# A minibinder for a Hymenobacter STAS domain

The target is a STAS domain-containing protein from Hymenobacter, and the chain used here may be a single domain of it.

Target sequence: MTTVFHELLPDSYLIILAPGSDEHSEAALAHRLRCAERSGKPEVWVDCSMLEELSNEAARLLWDSHYQLQEQFARLVLVHVAEPVKKVLLAQHLGPTPRIVPTLLDAARQAPATLRAEARARLLVHH

Starting design, a helical minibinder of 63 residues: MSEEELEMIKLFLESQRSLVKGMGKKEAKKFLKKRFEDNFKGASEEELKEFEKVAEEFVEKIQ

Predicted structure:
């Protein structure tokens, strides 16, 4: 079972995955992804740094959320993805992969809201 | 430390809140330092000192 933590950040919905001790149930992840999709945040970050493995069902849920978020003009960002986890994710893909970044700071630096704030500031200077 | 760097450190600490919930203060500070080092490779000794100061304040607030 994967334990799921979450935090509401200013411009992202953060989900943190940690290894569980019991049966593999992905209901908590599915629920959390649904909440993230409904949050209105421009990004959903999934921190995988504590995982050494990922079930095929969890990978499917992440891909489903990736596609759903794209329809909402939002994006899924996977953070700190170990090679075994990446292998499971890539085995299931049929299109453009989610963005994968090494660290949470990398996710924050590349966030669309940061880019929009920067663009807005420049518009004030140039208009 | 720039104002922008401080805001990134604060954002980082907020992202870890659920993970440190229920830890003792010493354990939480040690955990957060490790997470920061993993997320900010190449941080200077001065940057690490400043992070520890902000993290100390953060840990005190959430207790």
């Amino acid at each position: 079972m994967t334990t799921v933590f979450h935090e509401l950040l200013p411009d992202s919905y953060l989900i943190i995955l940690a290894p569980g001790s019991d049966e593999h149930s992905e209901a908590a992840l599915a629920h959390r992804l649904r909440c993230a999709e409904r949050s209105g945040k421009p990004e959903v970050w999934v921190d995988c740094s504590m995982l050494e493995e990922l079930s095929n069902e969890a990978a499917r849920l992440l891909w489903d959320s990736h596609y759903q978020l794209q329809e909402q003009f939002a994006r899924l960002v996977l953070v700190h993805v170990a090679e075994p986890v990446k292998k499971v994710l890539l085995a299931q893909h049929l299109g453009p992969t989610p963005r994968i970044v090494p660290t949470l700071l990398d996710a924050a630096r590349q966030a669309p809201a940061t880019l929009r704030a920067e663009a807005r500031a420049r518009l004030l200077v140039h208009h | 430390m720039s104002e922008e760097e401080l805001e990134m450190i604060k954002l980082f600490l907020e992202s870890q809140r659920s993970l440190v919930k229920g830890m003792g203060k010493k354990e939480a500070k040690k955990f957060l330092k490790k997470r920061f080092e993993d997320n900010f490779k190449g941080a200077s000794e001065e940057e690490l000192k400043e992070f520890e100061k902000v993290a100390e304040e953060f840990v005190e607030k959430i207790q």

The site on the target combines strand residues (F5, H6, E7, L9, L14, I16, W45, D47), loop residues (S49, M50, T103) and part of a helix (L104, L105, A108). All structures and binding outcomes here are computational predictions, and none comes from an experiment. Each variant is built on and compared with the template, the best design so far. The first template is the starting design, which has no reliable placement on the target.

## Binder helix 1 and its neighbours

Variant 1, S15->F + S18->Y + N39->S, ranks lower than the template. Two serines on binder helix 1 become aromatic, and an asparagine on helix 2 is shortened. Neither design docks convincingly, so no contact explains the drop.

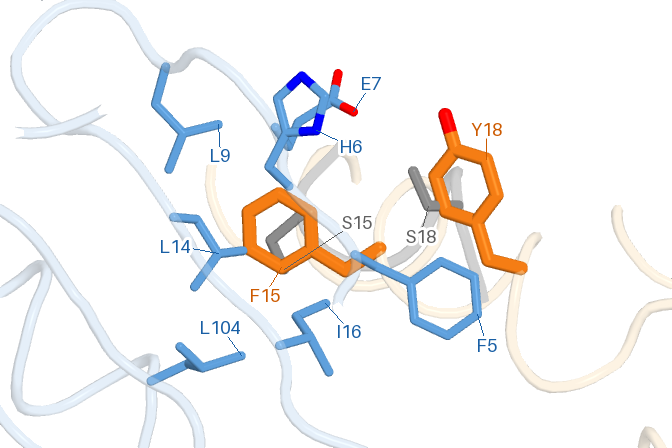
S15->F + S18->Y near target F5, H6, E7 and L14, with old side chains gray, new ones orange and target residues blue. In every panel, a dashed line is a polar contact in that particular model; the text goes by what most predictions agree on, which may be fewer bonds.

With L19->G, variant 2, computed binding goes down. Glycine removes a hydrophobic side chain from helix 1 and generally destabilizes helices, but the binding geometry is too uncertain to establish a cause.

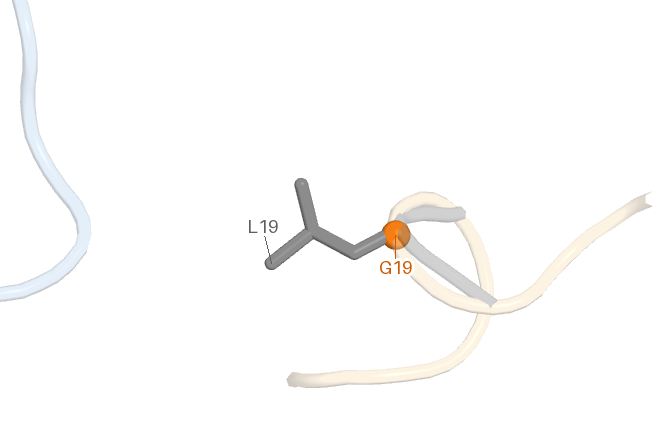
L19->G, with the old binder superposed on the new pose and no target residue near enough to draw.

Variant 3 makes S15->Y alone and is predicted to bind worse. Its placement is also unresolved, though the result suggests that a large ring is unhelpful here on helix 1.

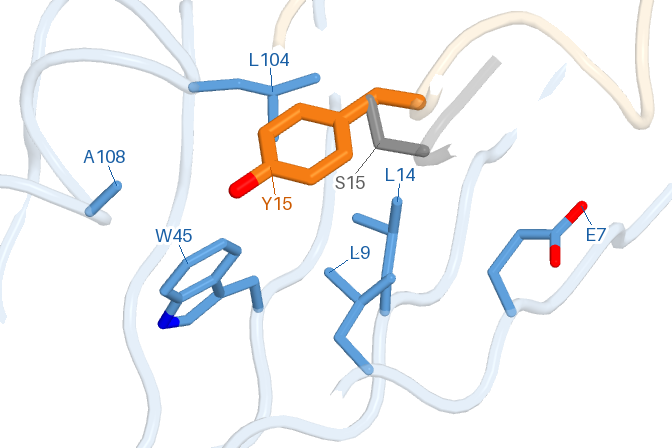
S15->Y among target E7, L9, L14, W45 and L104.

Variant 4, L11->W + F31->W + F40->G, ranks about level with the template and is not kept. Tryptophans on helices 1 and 2, together with the loss of a loop phenylalanine, still give no dependable pose.

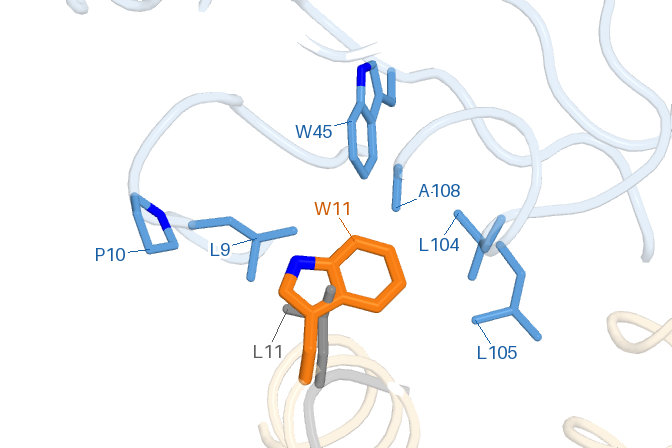
L11->W near target L9, W45, L105 and A108.

L19->K, variant 5, ranks lower. There are no trustworthy contacts to compare, but both glycine and a charged side chain now fall short of leucine at this position.

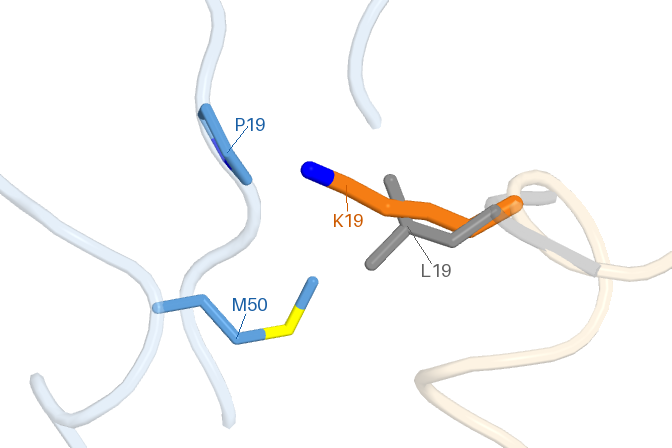
L19->K near target P19 and M50, with the old binder superposed on the new pose.

For variant 6, E14->H + S15->Y + N39->W, computed binding falls. Three rings replace polar side chains on helices 1 and 2, and with the docking unsettled their effects cannot be separated.

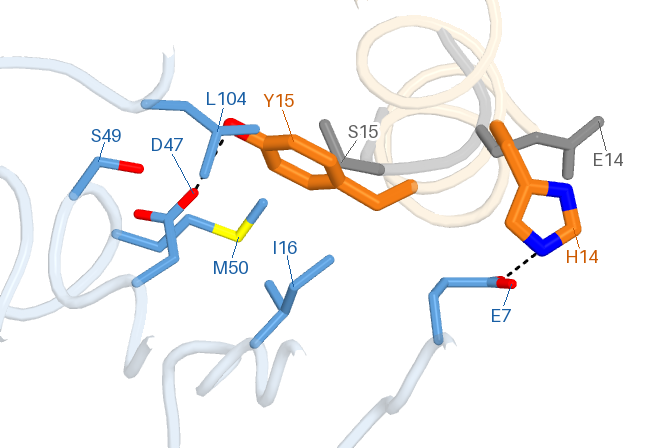
S15->Y + E14->H near target E7, I16, D47 and M50, with the old binder superposed on the new pose.

Variant 7, L11->F + E14->G + D38->K, ranks higher and becomes the template. The binder now takes a well-defined position. On helix 1, F11 lies against target L9, W45, L105 and A108, a hydrophobic patch suited to an aromatic ring, while G14 only grazes target E7. On helix 2, K38 hydrogen-bonds to the backbone of target S49 and rests against target H80. Burial of the ring is a plausible contributor, but none of the three substitutions is tested alone.

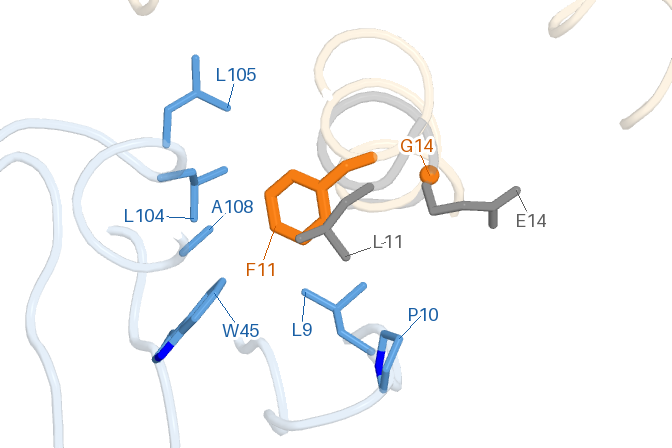
L11->F + E14->G with target L9, W45, L105 and A108.

Variant 8, F11->M + G14->P + S15->M, leaves computed binding about unchanged, and the template stays. The pose shifts, however. Binder M11 leaves the W45 patch for target L115, E118, A119 and R122, M15 lies against target E7, L9 and L14, and P14 skims target E7.

Binder E3 and E5 gain packing with target L123 and L105 respectively, and binder E4 forms a salt bridge with target R120. In exchange, binder S18 and N39 lose their hydrogen bonds to the target backbone, and F40 leaves target L105. These gains and losses appear to cancel.

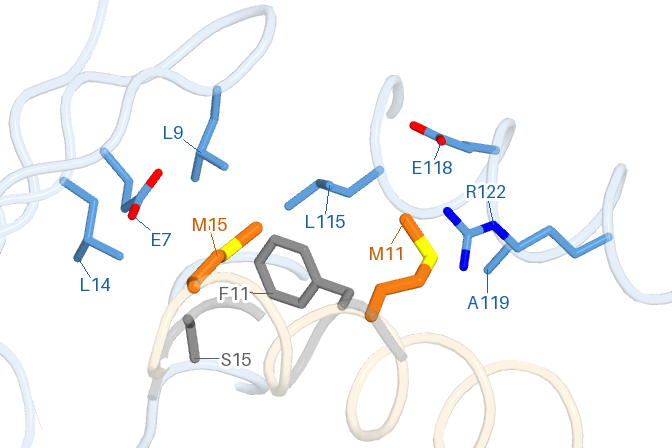
F11->M + S15->M with target L9, L14, L115 and R122, with the old binder superposed on the new pose.

## Around target D47, S49 and M50

Variant 9, R17->N + R35->V + N39->T, ranks far lower. In the template, binder R17 on helix 1 forms a salt bridge with target E7. On helix 2, R35 pairs with target D47, hydrogen-bonds to S49 and leans on M50, while binder N39 hydrogen-bonds to the backbone of target L104. The variant has no reliable pose, probably because its shorter, uncharged side chains cannot maintain these polar links.

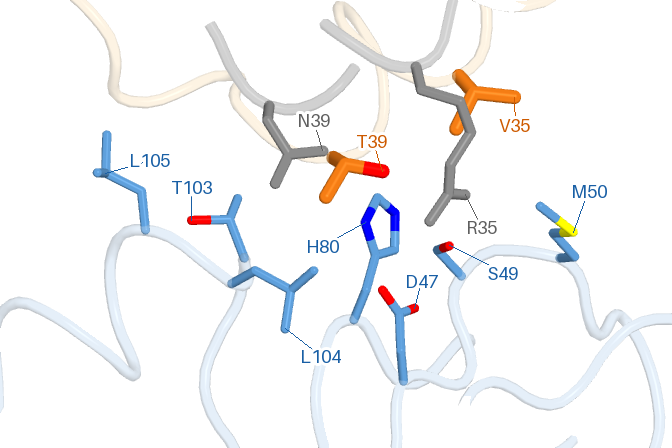
N39->T + R35->V near target D47, S49, M50 and L104.

L19->Y, variant 10, is predicted to bind worse. The binder's leucine nestles against target F5, I16 and M50, whereas tyrosine leaves the placement uncertain. Together with the earlier glycine and lysine, this suggests a preference for a medium-sized aliphatic side chain.

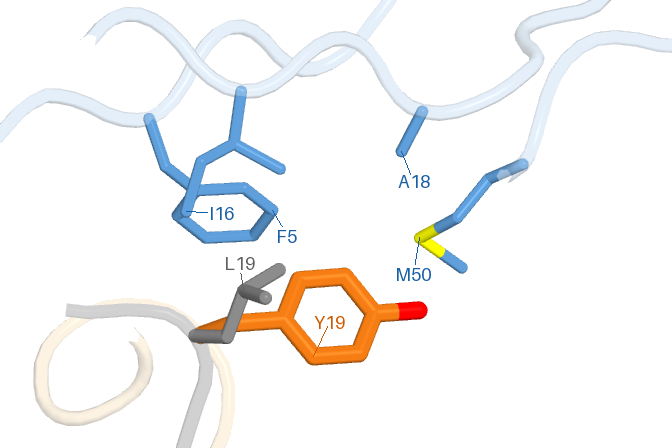
L19->Y beside target F5, I16, A18 and M50.

In variant 11, R35->Y sends computed binding sharply down. The defined pose is lost, along with the arginine's contacts to target D47, S49 and M50. Tyrosine can donate a hydrogen bond but has no positive charge to offer the aspartate, a likely reason for the drop.

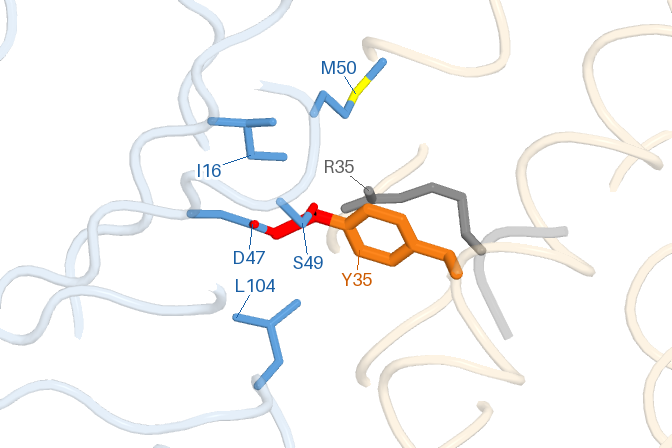
R35->Y with target I16, D47, S49 and M50.

Variant 12, R35->W, ranks lower and also lacks a settled pose. Tryptophan could in principle cover target M50, but it cannot replace the salt bridge. Every replacement tried at binder position 35 is neutral, and all of these results fit a need for arginine's charge and reach.

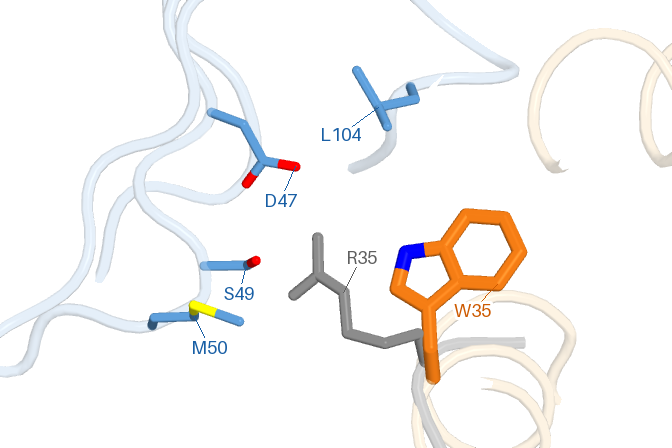
R35->W near target D47, S49 and M50, with the variant superposed on the template's pose.

## Binder helix 1 along the target's strands

With S18->M, variant 13, predicted binding weakens. Binder S18 touches target F5 and hydrogen-bonds to the backbone of target H6, while the methionine variant cannot be placed with confidence. So close an approach to the backbone probably favors a small side chain with a hydroxyl.

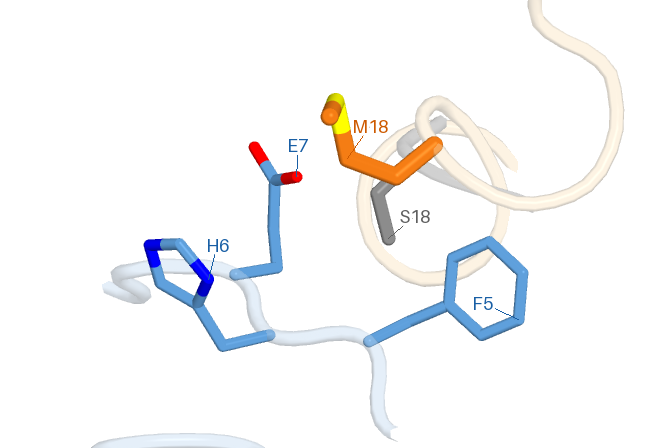
S18->M beside target F5, H6 and E7.

Variant 14, M8->E + S15->I + R17->H, ranks lower. In the template, binder M8 packs against target L105, S15 brushes target E7, L14, I16 and L104, and R17 pairs with target E7. The variant has no clear docking position. A charge beside a leucine, extra bulk at position 15 or a lost salt bridge could each be responsible.

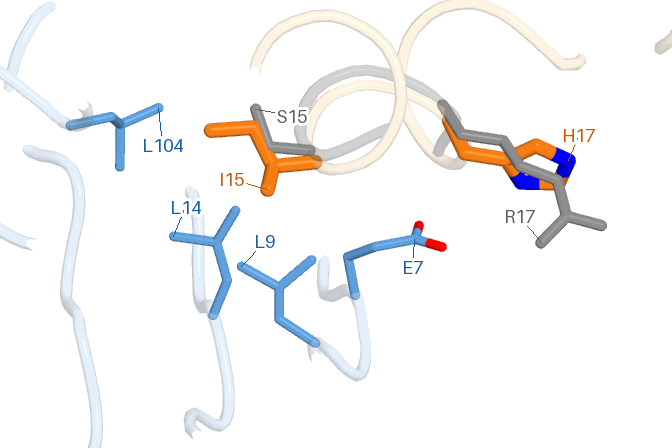
S15->I + R17->H near target E7, L9, L14 and L104, with the variant superposed on the template's pose.

Variant 15, S15->T, is predicted to bind better and is carried forward. The serine's glancing contacts give way to packing against target L14. Threonine keeps the hydroxyl and adds one methyl group, which may fill a small gap without the bulk of the other residues tried here.

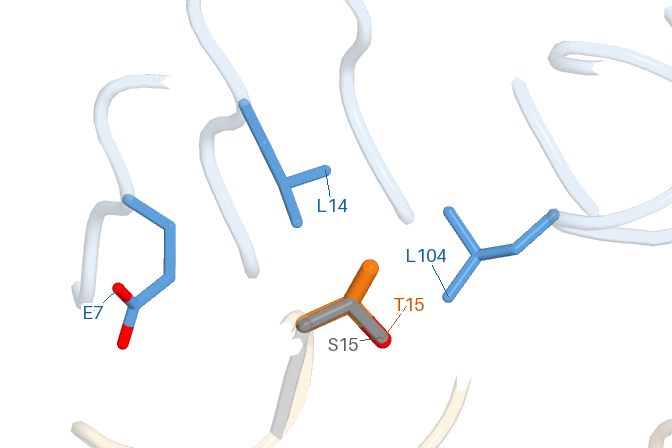
S15->T with target E7, L14 and L104, with the old binder superposed on the new pose.

## Around target T103, L104 and L105

Variant 16, F31->L + K38->E + E47->V, raises computed binding, and all three substitutions enter the template. On helix 2, binder F31 rests on target M50, whereas L31 has no lasting contact. E38 gives up the lysine's contacts with target S49 and H80 and only skims target T103. Binder position 47, on helix 3, has no steady contact before or after, and binder L19 loses its packing with target I16. These changes are mostly losses and do not explain the gain.

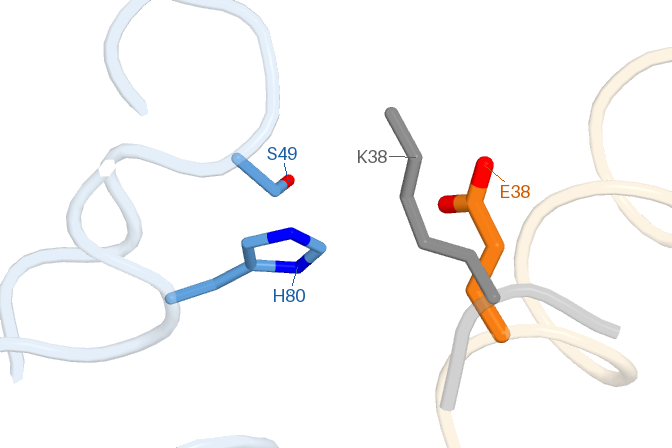
K38->E near target S49 and H80.

Q16->N on helix 1, variant 17, ranks far lower. Binder Q16 lightly touches target E7, I16 and L104, while the shorter N16 grazes only E7. Binder S18 also loses its packing with target F5. The penalty is large for one methylene group and such modest contact changes, so glutamine may help seat the helix indirectly.

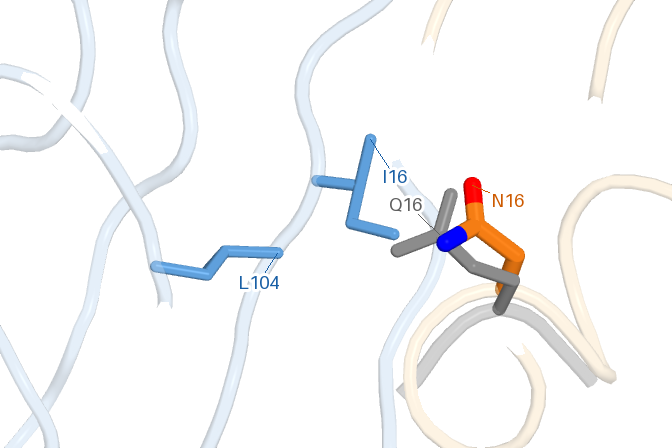
Q16->N beside target I16 and L104.

Variant 18, F40->A in the loop after helix 2, ranks higher and is kept. The phenylalanine packs against target L105, which alanine hardly reaches. Meanwhile binder F11 picks up packing with L105, a contact it also makes in variant 7. Removing one ring may let the other settle more closely.

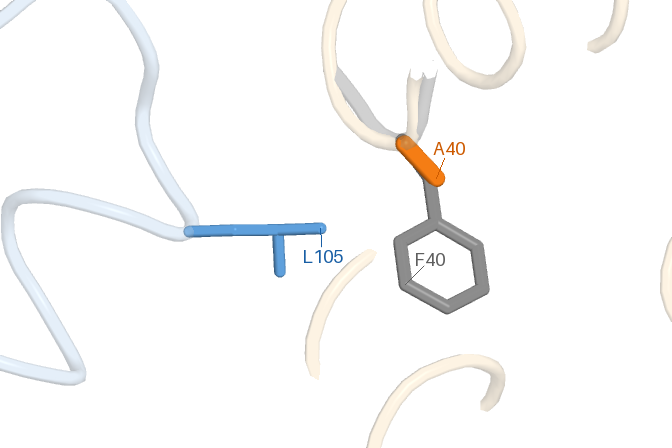
F40->A beside target L105.

## The whole interface

Variant 18 is the best design overall, ranking far higher than the start with a confidently predicted interface. It carries L11->F + E14->G + S15->T + F31->L + D38->E + F40->A + E47->V.

Final sequence: MSEEELEMIKFFLGTQRSLVKGMGKKEAKKLLKKRFEENAKGASEEVLKEFEKVAEEFVEKIQ

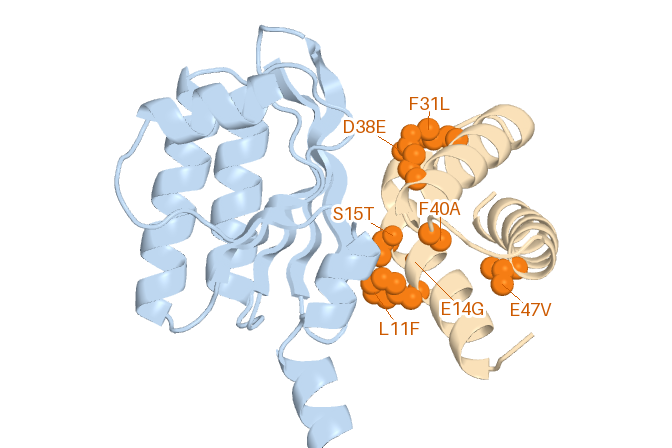
The final complex, with the target pale blue, the binder pale orange and side chains that differ from the start as orange spheres.

The predictions favor a largely hydrophobic face on binder helix 1, with each side chain sized to its place. M8 covers target L105, and aromatic F11 meets target W45, L105 and A108. Small T15 fits against target L9 and L14, and aliphatic L19 against target F5 and M50.

Polar anchors complete the modelled interface. Binder S18 hydrogen-bonds to target E7 and the backbone of H6. Long, positively charged R35 engages target D47 and S49. N39 hydrogen-bonds to the backbone of target L104 while packing against T103 and L105, although no variant tests it alone.

The predictions also favor glutamine over asparagine at binder position 16, and alanine over phenylalanine at 40. They argue against aromatic rings at 15, methionine at 18, and glycine, lysine or tyrosine at 19, and especially against giving up the arginine at 35.